# A helical minibinder on a Sutterella phage tail tube protein

The surface covered on the target, a phage tail tube protein from Sutterella, is a hydrophobic patch formed by a short helix and neighbouring strands. Loops border it, offering backbone groups for hydrogen bonding and several acidic side chains. The binder, 80 residues long, lays two helices across this surface.

Target sequence: MDKLAGTCYVKVDGEMLLLQGSLALPLGTASRETIIANGKPVGYSETEVAPYISGTFVVNADFPLETLVNGTAMTVTAECANGLNYTLSDAYLAGDPPEWSPQDNSTVTLRFEGKKGAFA

Starting binder: ESKEEFLKRIQRELAEAIQVALERTVSFRKQIKELRRRVEAGEVSEDELEALKREFEEFKRGALKSIAAAMKYAKELYDQ

Modelled complex:
Amino acid sequence: MDKLAGTCYVKVDGEMLLLQGSLALPLGTASRETIIANGKPVGYSETEVAPYISGTFVVNADFPLETLVNGTAMTVTAECANGLNYTLSDAYLAGDPPEWSPQDNSTVTLRFEGKKGAFA
Amino acid sequence: ESKEEFLKRIQRELAEAIQVALERTVSFRKQIKELRRRVEAGEVSEDELEALKREFEEFKRGALKSIAAAMKYAKELYDQ
């Protein structure tokens, strides 16, 4: 069922992000239950978690900073070698502050949240 | 410091600047969303929301300009 995550590619408005590390998608049982159920309602499990894509990405001189800073309705696509393709519509940067390791100094952790997510 | 060490330091500084800019962007968006809700509820004036929006725009202009210049510089150093 699960495939190697290291063979996925992510694009933001057509600009490629170089994935280095794990990629998390909101595929319930197949995405390892990465949907966050914070502030659980009493007895309700229907609360929709915002669709998301998150991962660790290489920062280089071609990093699409302007797109990420200005984007409030971005299209983010994760394309994986196992056949999974996930498109996040009307997306923006969200979540916790990006993580950075001084010793690995060329990556940043990003989380995109959007209004619609769809597998293709 | 050697040329290779210099280039690594430049890349590290660039990555850190990018991380800070992204963190600030997320923070501004959260603040604006929350303040907009309060304006709609009549709890704060629209002037406060406009001031925060202006602050975000000033941040974007400054950060993007300086970081884009740094990215271009780093790319030129590698291409020689």

All structures and binding effects described here are computed, and none is measured in the laboratory. Each variant is compared with its parent, the best design up to that point.

## 1. R12→E/I18→V/R29→Y

For the R12→E/I18→V/R29→Y variant, predicted binding improves. All three sites lie on the binder's first helix. Position 12 trades target W100 for N105, while the smaller valine at 18 keeps target V59 and F63 and exchanges L65 for V108.

At 29, arginine hydrogen-bonds to the backbone of target V69 and G71; tyrosine bonds to that of V69 and N70 and also rests against T72. The salt bridge from binder K75 to target D62 is lost. No single mutation can be credited, and all three carry forward.

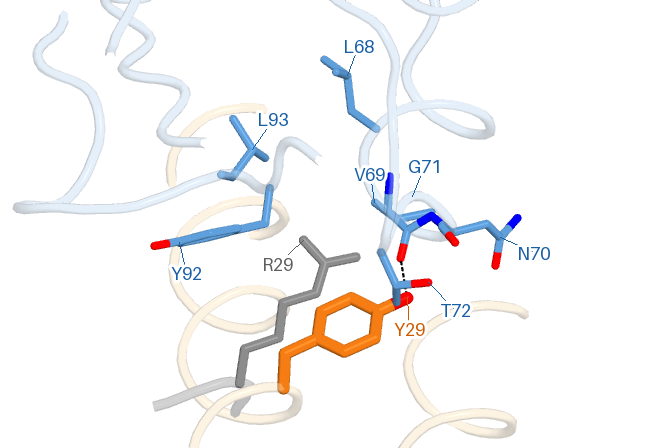
R29→Y, with the old side chain gray, the new one orange, and target L68 to T72, Y92 and L93 blue. The close-ups each come from a single predicted structure, whose polar contacts are dashed; the description keeps to bonds found in a majority of the models.

## 2. Y29→N

For Y29→N, we'd expect weaker binding than the parent's. Asparagine bonds to the backbone of target L93, giving up tyrosine's contacts with V69, N70 and T72. New contacts elsewhere, including a hydrogen bond from binder K33 to target Y92, apparently cannot replace the ring's reach and packing. Tyrosine stays.

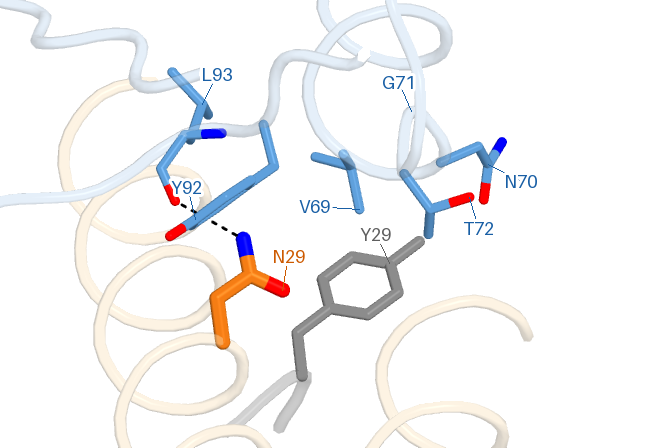
Y29→N beside target V69 to T72, Y92 and L93.

## 3. A74→F

A74→F seems to help predicted binding. Alanine at this second-helix site has no steady target contact, and phenylalanine only grazes target A61. Binder Q11 gains a hydrogen bond to the backbone of target V59, so the benefit may be indirect; the ring's own contact explains little. The mutation is kept.

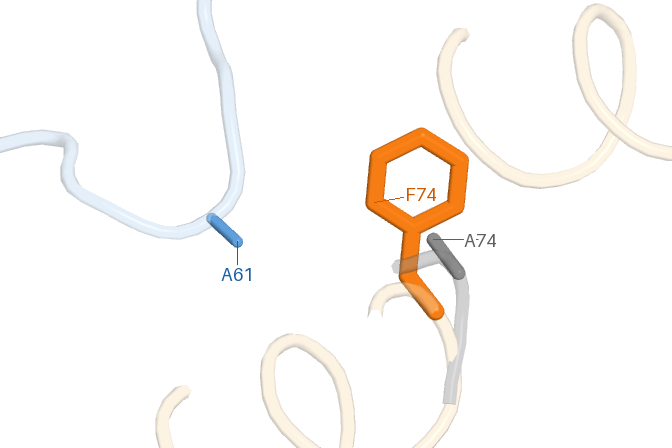
A74→F near target A61.

## 4. A15→V/L22→Q

Grafting A15→V/L22→Q onto the parent greatly loosens its predicted grip. In the parent's first helix, A15 fits against target V59, S106 and T107, and L22 against target F63, L65 and L68. The variant cannot be placed reliably. Crowding at 15 or a polar amide in the hydrophobic patch could be responsible, and neither mutation is retained.

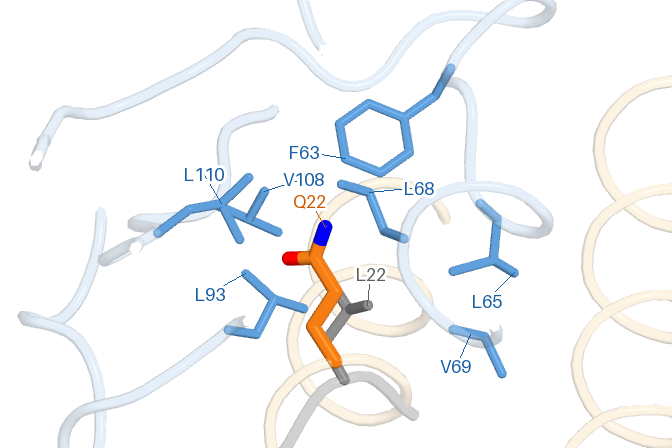
L22→Q, overlaid on the parent's pose, among target residues including F63, L65 and L68.

## 5. V26→Y/I67→T

For V26→Y/I67→T, modelled binding deteriorates sharply. Valine at 26 touches target L93, whereas tyrosine also reaches G95 to P98 and L110. On the second helix, threonine preserves isoleucine's contact with target L65 but offers less nonpolar surface. Binder Q11 and L14 lose their packing on target S106 and V59, respectively, suggesting that the binder settles differently. The parent stands.

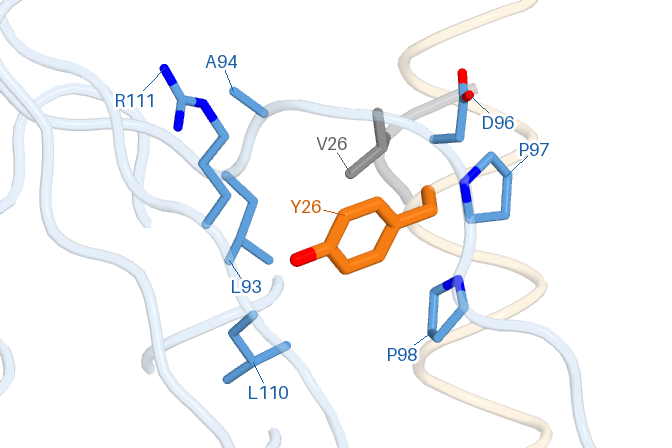
V26→Y beside target residues including L93, D96, P97, P98 and L110.

## 6. L22→F/L64→M

With L22→F/L64→M, we'd expect much weaker binding than the parent's. The two leucines meet the target's short helix, binder L22 at target L65, L68 and nearby F63, and binder L64 at target L65 and E66. No dependable bound arrangement emerges for the variant. Both replacements are hydrophobic, so shape probably matters at one or both sites. The leucines remain.

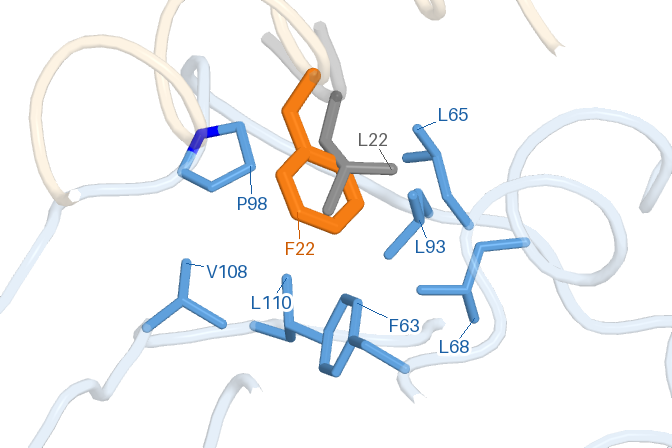
L22→F among target residues including F63, L65, L68 and L93.

## 7. V18→L

V18→L seems to hurt predicted binding badly. Valine nestles against target V59, F63 and V108, but with leucine the binder's placement becomes uncertain. Valine and the original isoleucine both branch at the β-carbon; leucine branches farther out, perhaps where there is no room. Valine is retained.

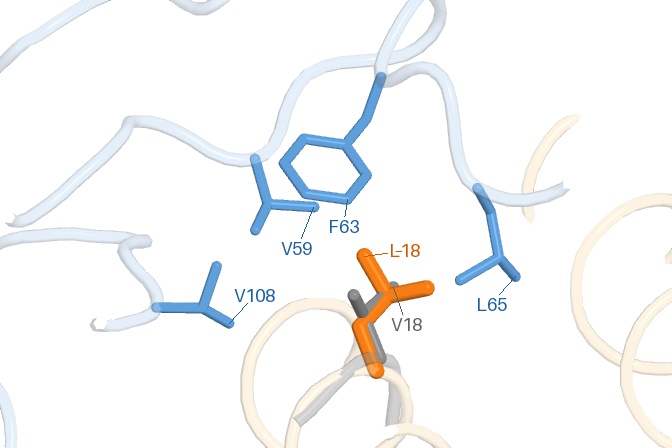
V18→L, overlaid on the parent's pose, with target V59, F63, L65 and V108.

## 8. L14→M/M71→Q

Grafting L14→M/M71→Q onto the parent improves its predicted grip. On the first helix, methionine at 14 keeps leucine's contact with target V59 and adds N60. On the second, the old methionine at 71 lies against target A61 and F63; glutamine still touches A61 and hydrogen-bonds to the backbone of N60, A61 and F63.

An amide both donates and accepts hydrogen bonds, which plausibly suits this loop, although the two mutations are not tested apart. Both enter the parent.

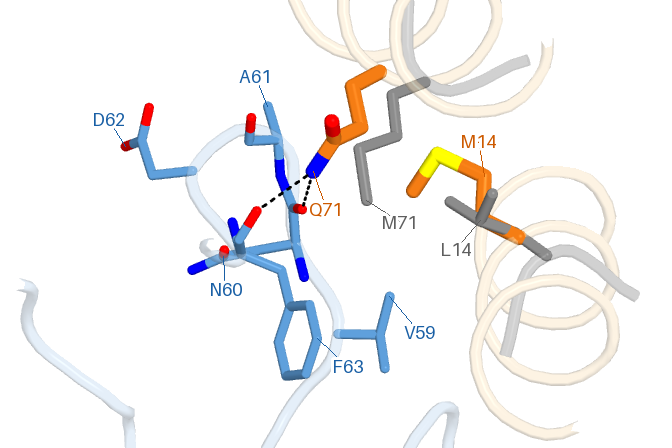
M71→Q and L14→M beside target V59 to F63.

## 9. K33→L/A68→L

For K33→L/A68→L, computed binding deteriorates greatly. Neither original residue contacts the target steadily. Leucine at 33, on the first helix, brushes target Y92. Leucine at 68, on the second, meets target L65 and E66, while binder L64 loses its contact with that glutamate. This pair alone cannot show which mutation is costly, and both are dropped.

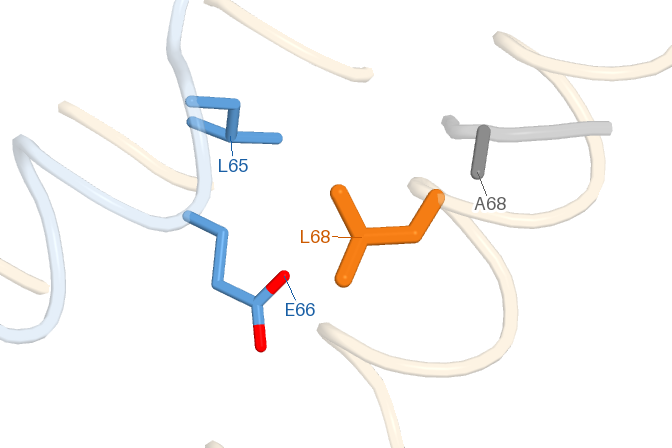
A68→L beside target L65 and E66.

## 10. Y29→N/K33→L

For Y29→N/K33→L, expected binding is far weaker than the parent's. Position 29 exchanges its backbone hydrogen bond at target V69 and its packing on T72 for a bond to the L93 backbone. Leucine at 33 gains a contact with target Y92 that lysine lacks, apparently without making up the difference. The parent is unchanged.

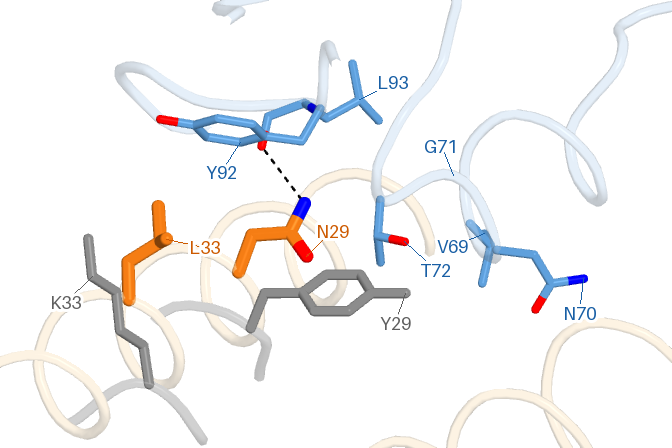
Y29→N and K33→L with target V69 to T72, Y92 and L93.

## 11. Y29→N/D47→A

Y29→N/D47→A appears to hurt modelled binding severely. Asparagine again leaves target V69 and T72 for L93, and binder K30 loses its salt bridge to target D96. Position 47, on the second helix, has no steady target contact with either side chain, so its contribution is unclear. Neither mutation is kept.

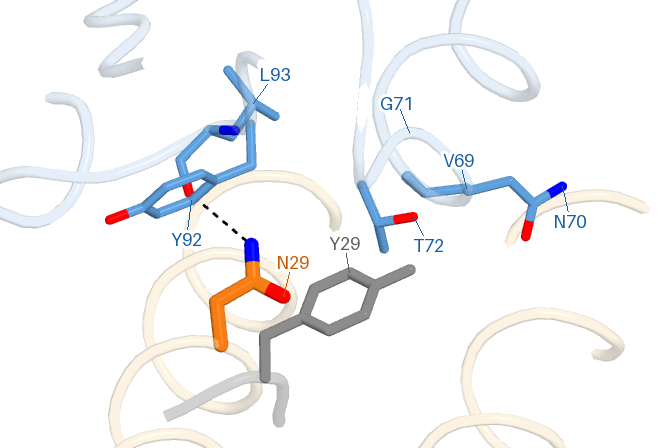
Y29→N near target V69 to T72, Y92 and L93.

## 12. T25→I/E34→D

Introducing T25→I/E34→D greatly loosens the parent's predicted grip. Both sites are on the first helix: 25 touches target V69 before and after, while 34 makes no lasting contact. Binder L22 loses target F63 and L68, and the bridge from binder K30 to target D96 breaks, suggesting that the cost falls on neighbouring residues. The parent stays.

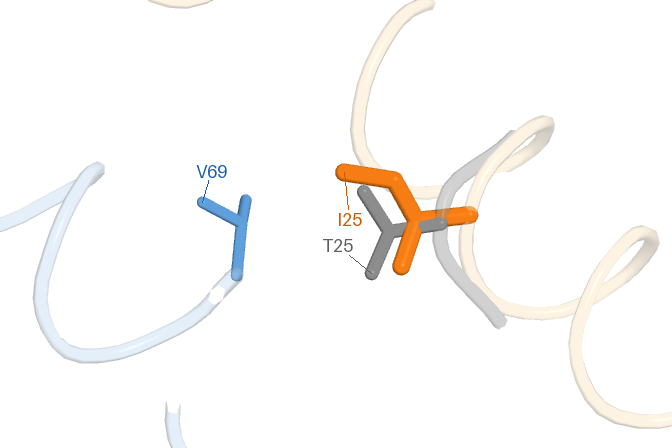
T25→I beside target V69.

## 13. T25→I/Y29→N

For T25→I/Y29→N, predicted binding deteriorates steeply. Isoleucine keeps threonine's contact with target V69, while asparagine gives up V69 and T72 for L93. Binder K60 also loses its hydrogen bond to target N70. The hold on this end of the target helix seems to weaken despite added packing on target V108 and L110, and the variant is set aside.

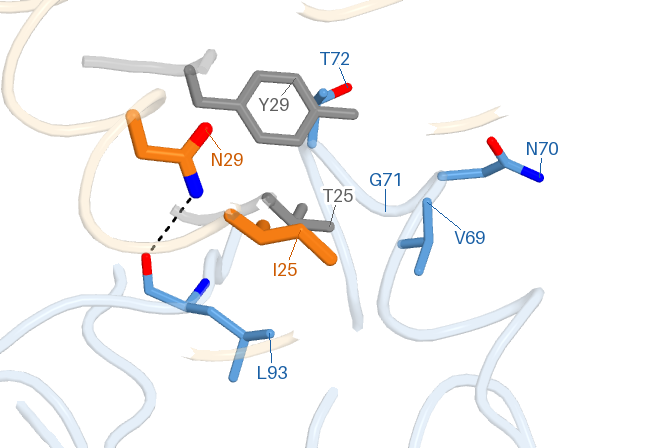
Y29→N and T25→I with target V69 to T72 and L93.

## 14. T25→I

For T25→I alone, we'd expect much weaker binding than the parent's. Contact with target V69 persists, but binder L22 loses target F63 and L68, and binder K60 loses target N70. The larger side chain may prop the binder away from the patch. This mutation could account for much of the loss in both pairs containing it. Threonine stays.

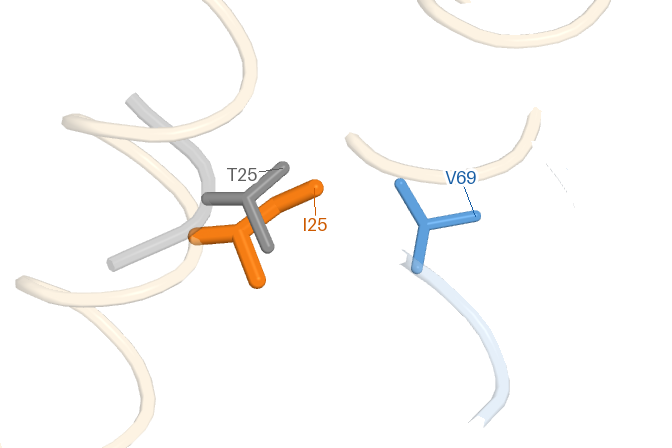
T25→I with target V69.

## 15. A68→L

A68→L by itself seems to hurt computed binding greatly. Leucine again reaches target L65 and E66, which alanine does not, at the expense of the contact between binder L64 and target E66. The extra bulk probably disturbs existing packing, and a large loss does not require K33→L. Alanine remains.

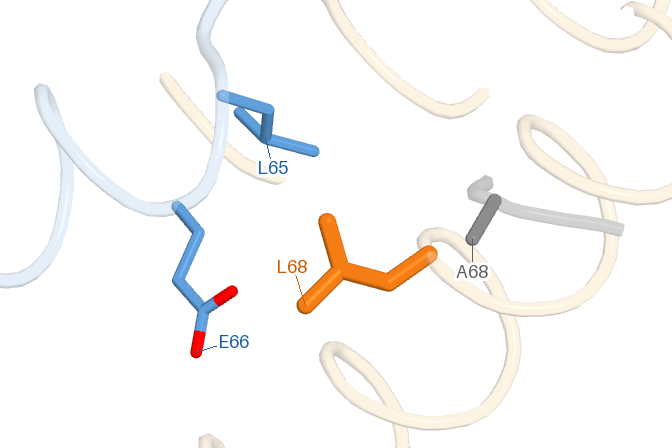
A68→L with target L65 and E66.

## 16. Y29→N

Grafting Y29→N onto the current parent loosens its predicted grip. As before, a bond to the backbone of target L93 replaces the contacts with V69 and T72. Binder K75 regains its salt bridge to target D62, but the preference for tyrosine holds in this background too, and tyrosine is kept.

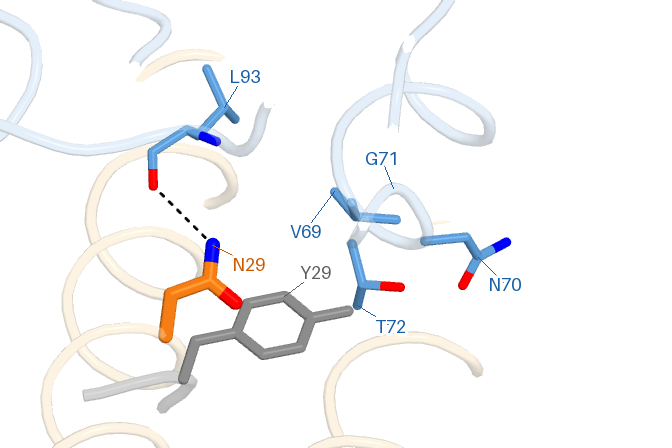
Y29→N beside target V69 to T72 and L93.

## 17. K33→L

For K33→L, modelled binding deteriorates. Neither side chain touches the target steadily here, and binder Q19 gains a contact with target V108, so the contacts do not explain the loss. Lysine stays.

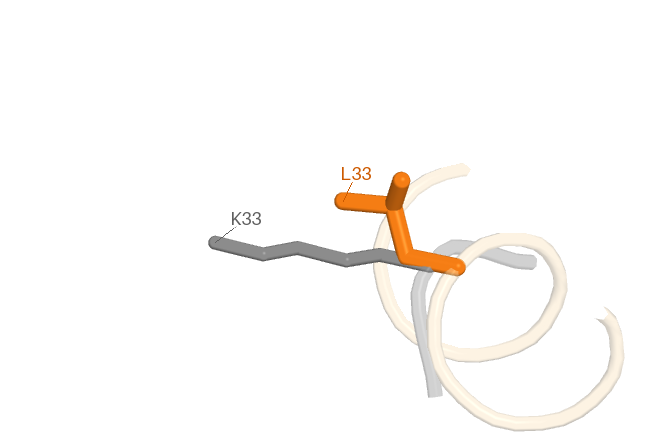
K33→L, with no target residue close enough to draw.

## 18. A21→E

For A21→E, we'd expect far weaker binding than the parent's. This first-helix alanine lightly touches target L65, whereas glutamate finds no steady partner. A larger, charged group may be costly beside the hydrophobic patch, though the contacts do not establish this. The mutation is not retained.

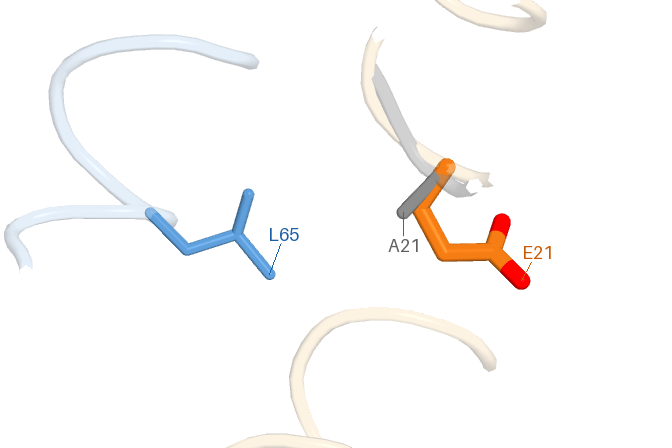
A21→E near target L65.

## What the target asks of a binder

The best design is variant 8, which carries R12→E/L14→M/I18→V/R29→Y/M71→Q/A74→F and is predicted to bind far better than the starting binder.

Final binder: ESKEEFLKRIQEEMAEAVQVALERTVSFYKQIKELRRRVEAGEVSEDELEALKREFEEFKRGALKSIAAAQKYFKELYDQ

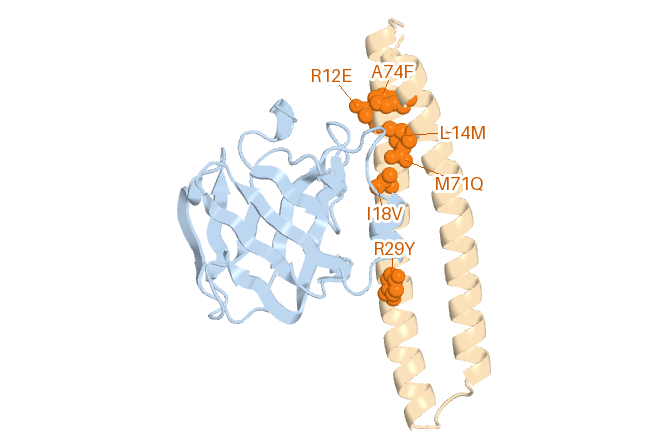
The final complex, with the target pale blue, the binder pale orange and side chains that differ from the start as orange spheres.

The predictions favor a closely fitted nonpolar centre. Binder A15, V18, L22, T25, V26, L64 and I67 cover target V59, F63, L65, L68, V69 and L93. A β-branched residue appears to suit binder position 18, threonine is preferred to isoleucine at 25, and alanine is the better choice tested at the flanking positions 21 and 68.

At the rim, they favor side chains that reach the target's backbone: binder Y29 at target V69, with its ring on T72, and binder Q71 at the target's N60 to F63 loop, alongside binder M14. Binder Q11, K30 and K60 add polar links to target V59, G95/D96 and N70, respectively. Binder F74 and K33 are favored for unclear reasons. Binder E12, never tested alone, sits near the like charge of target D104 and need not be beneficial.

The changes to avoid on the binder are leucine at 18, 33 or 68, glutamate at 21, isoleucine at 25 and asparagine at 29. Replacements at 22 and 26 also fare poorly, though only in pairs. On this surface, added contacts often accompany weaker predicted binding, especially when existing ones are displaced.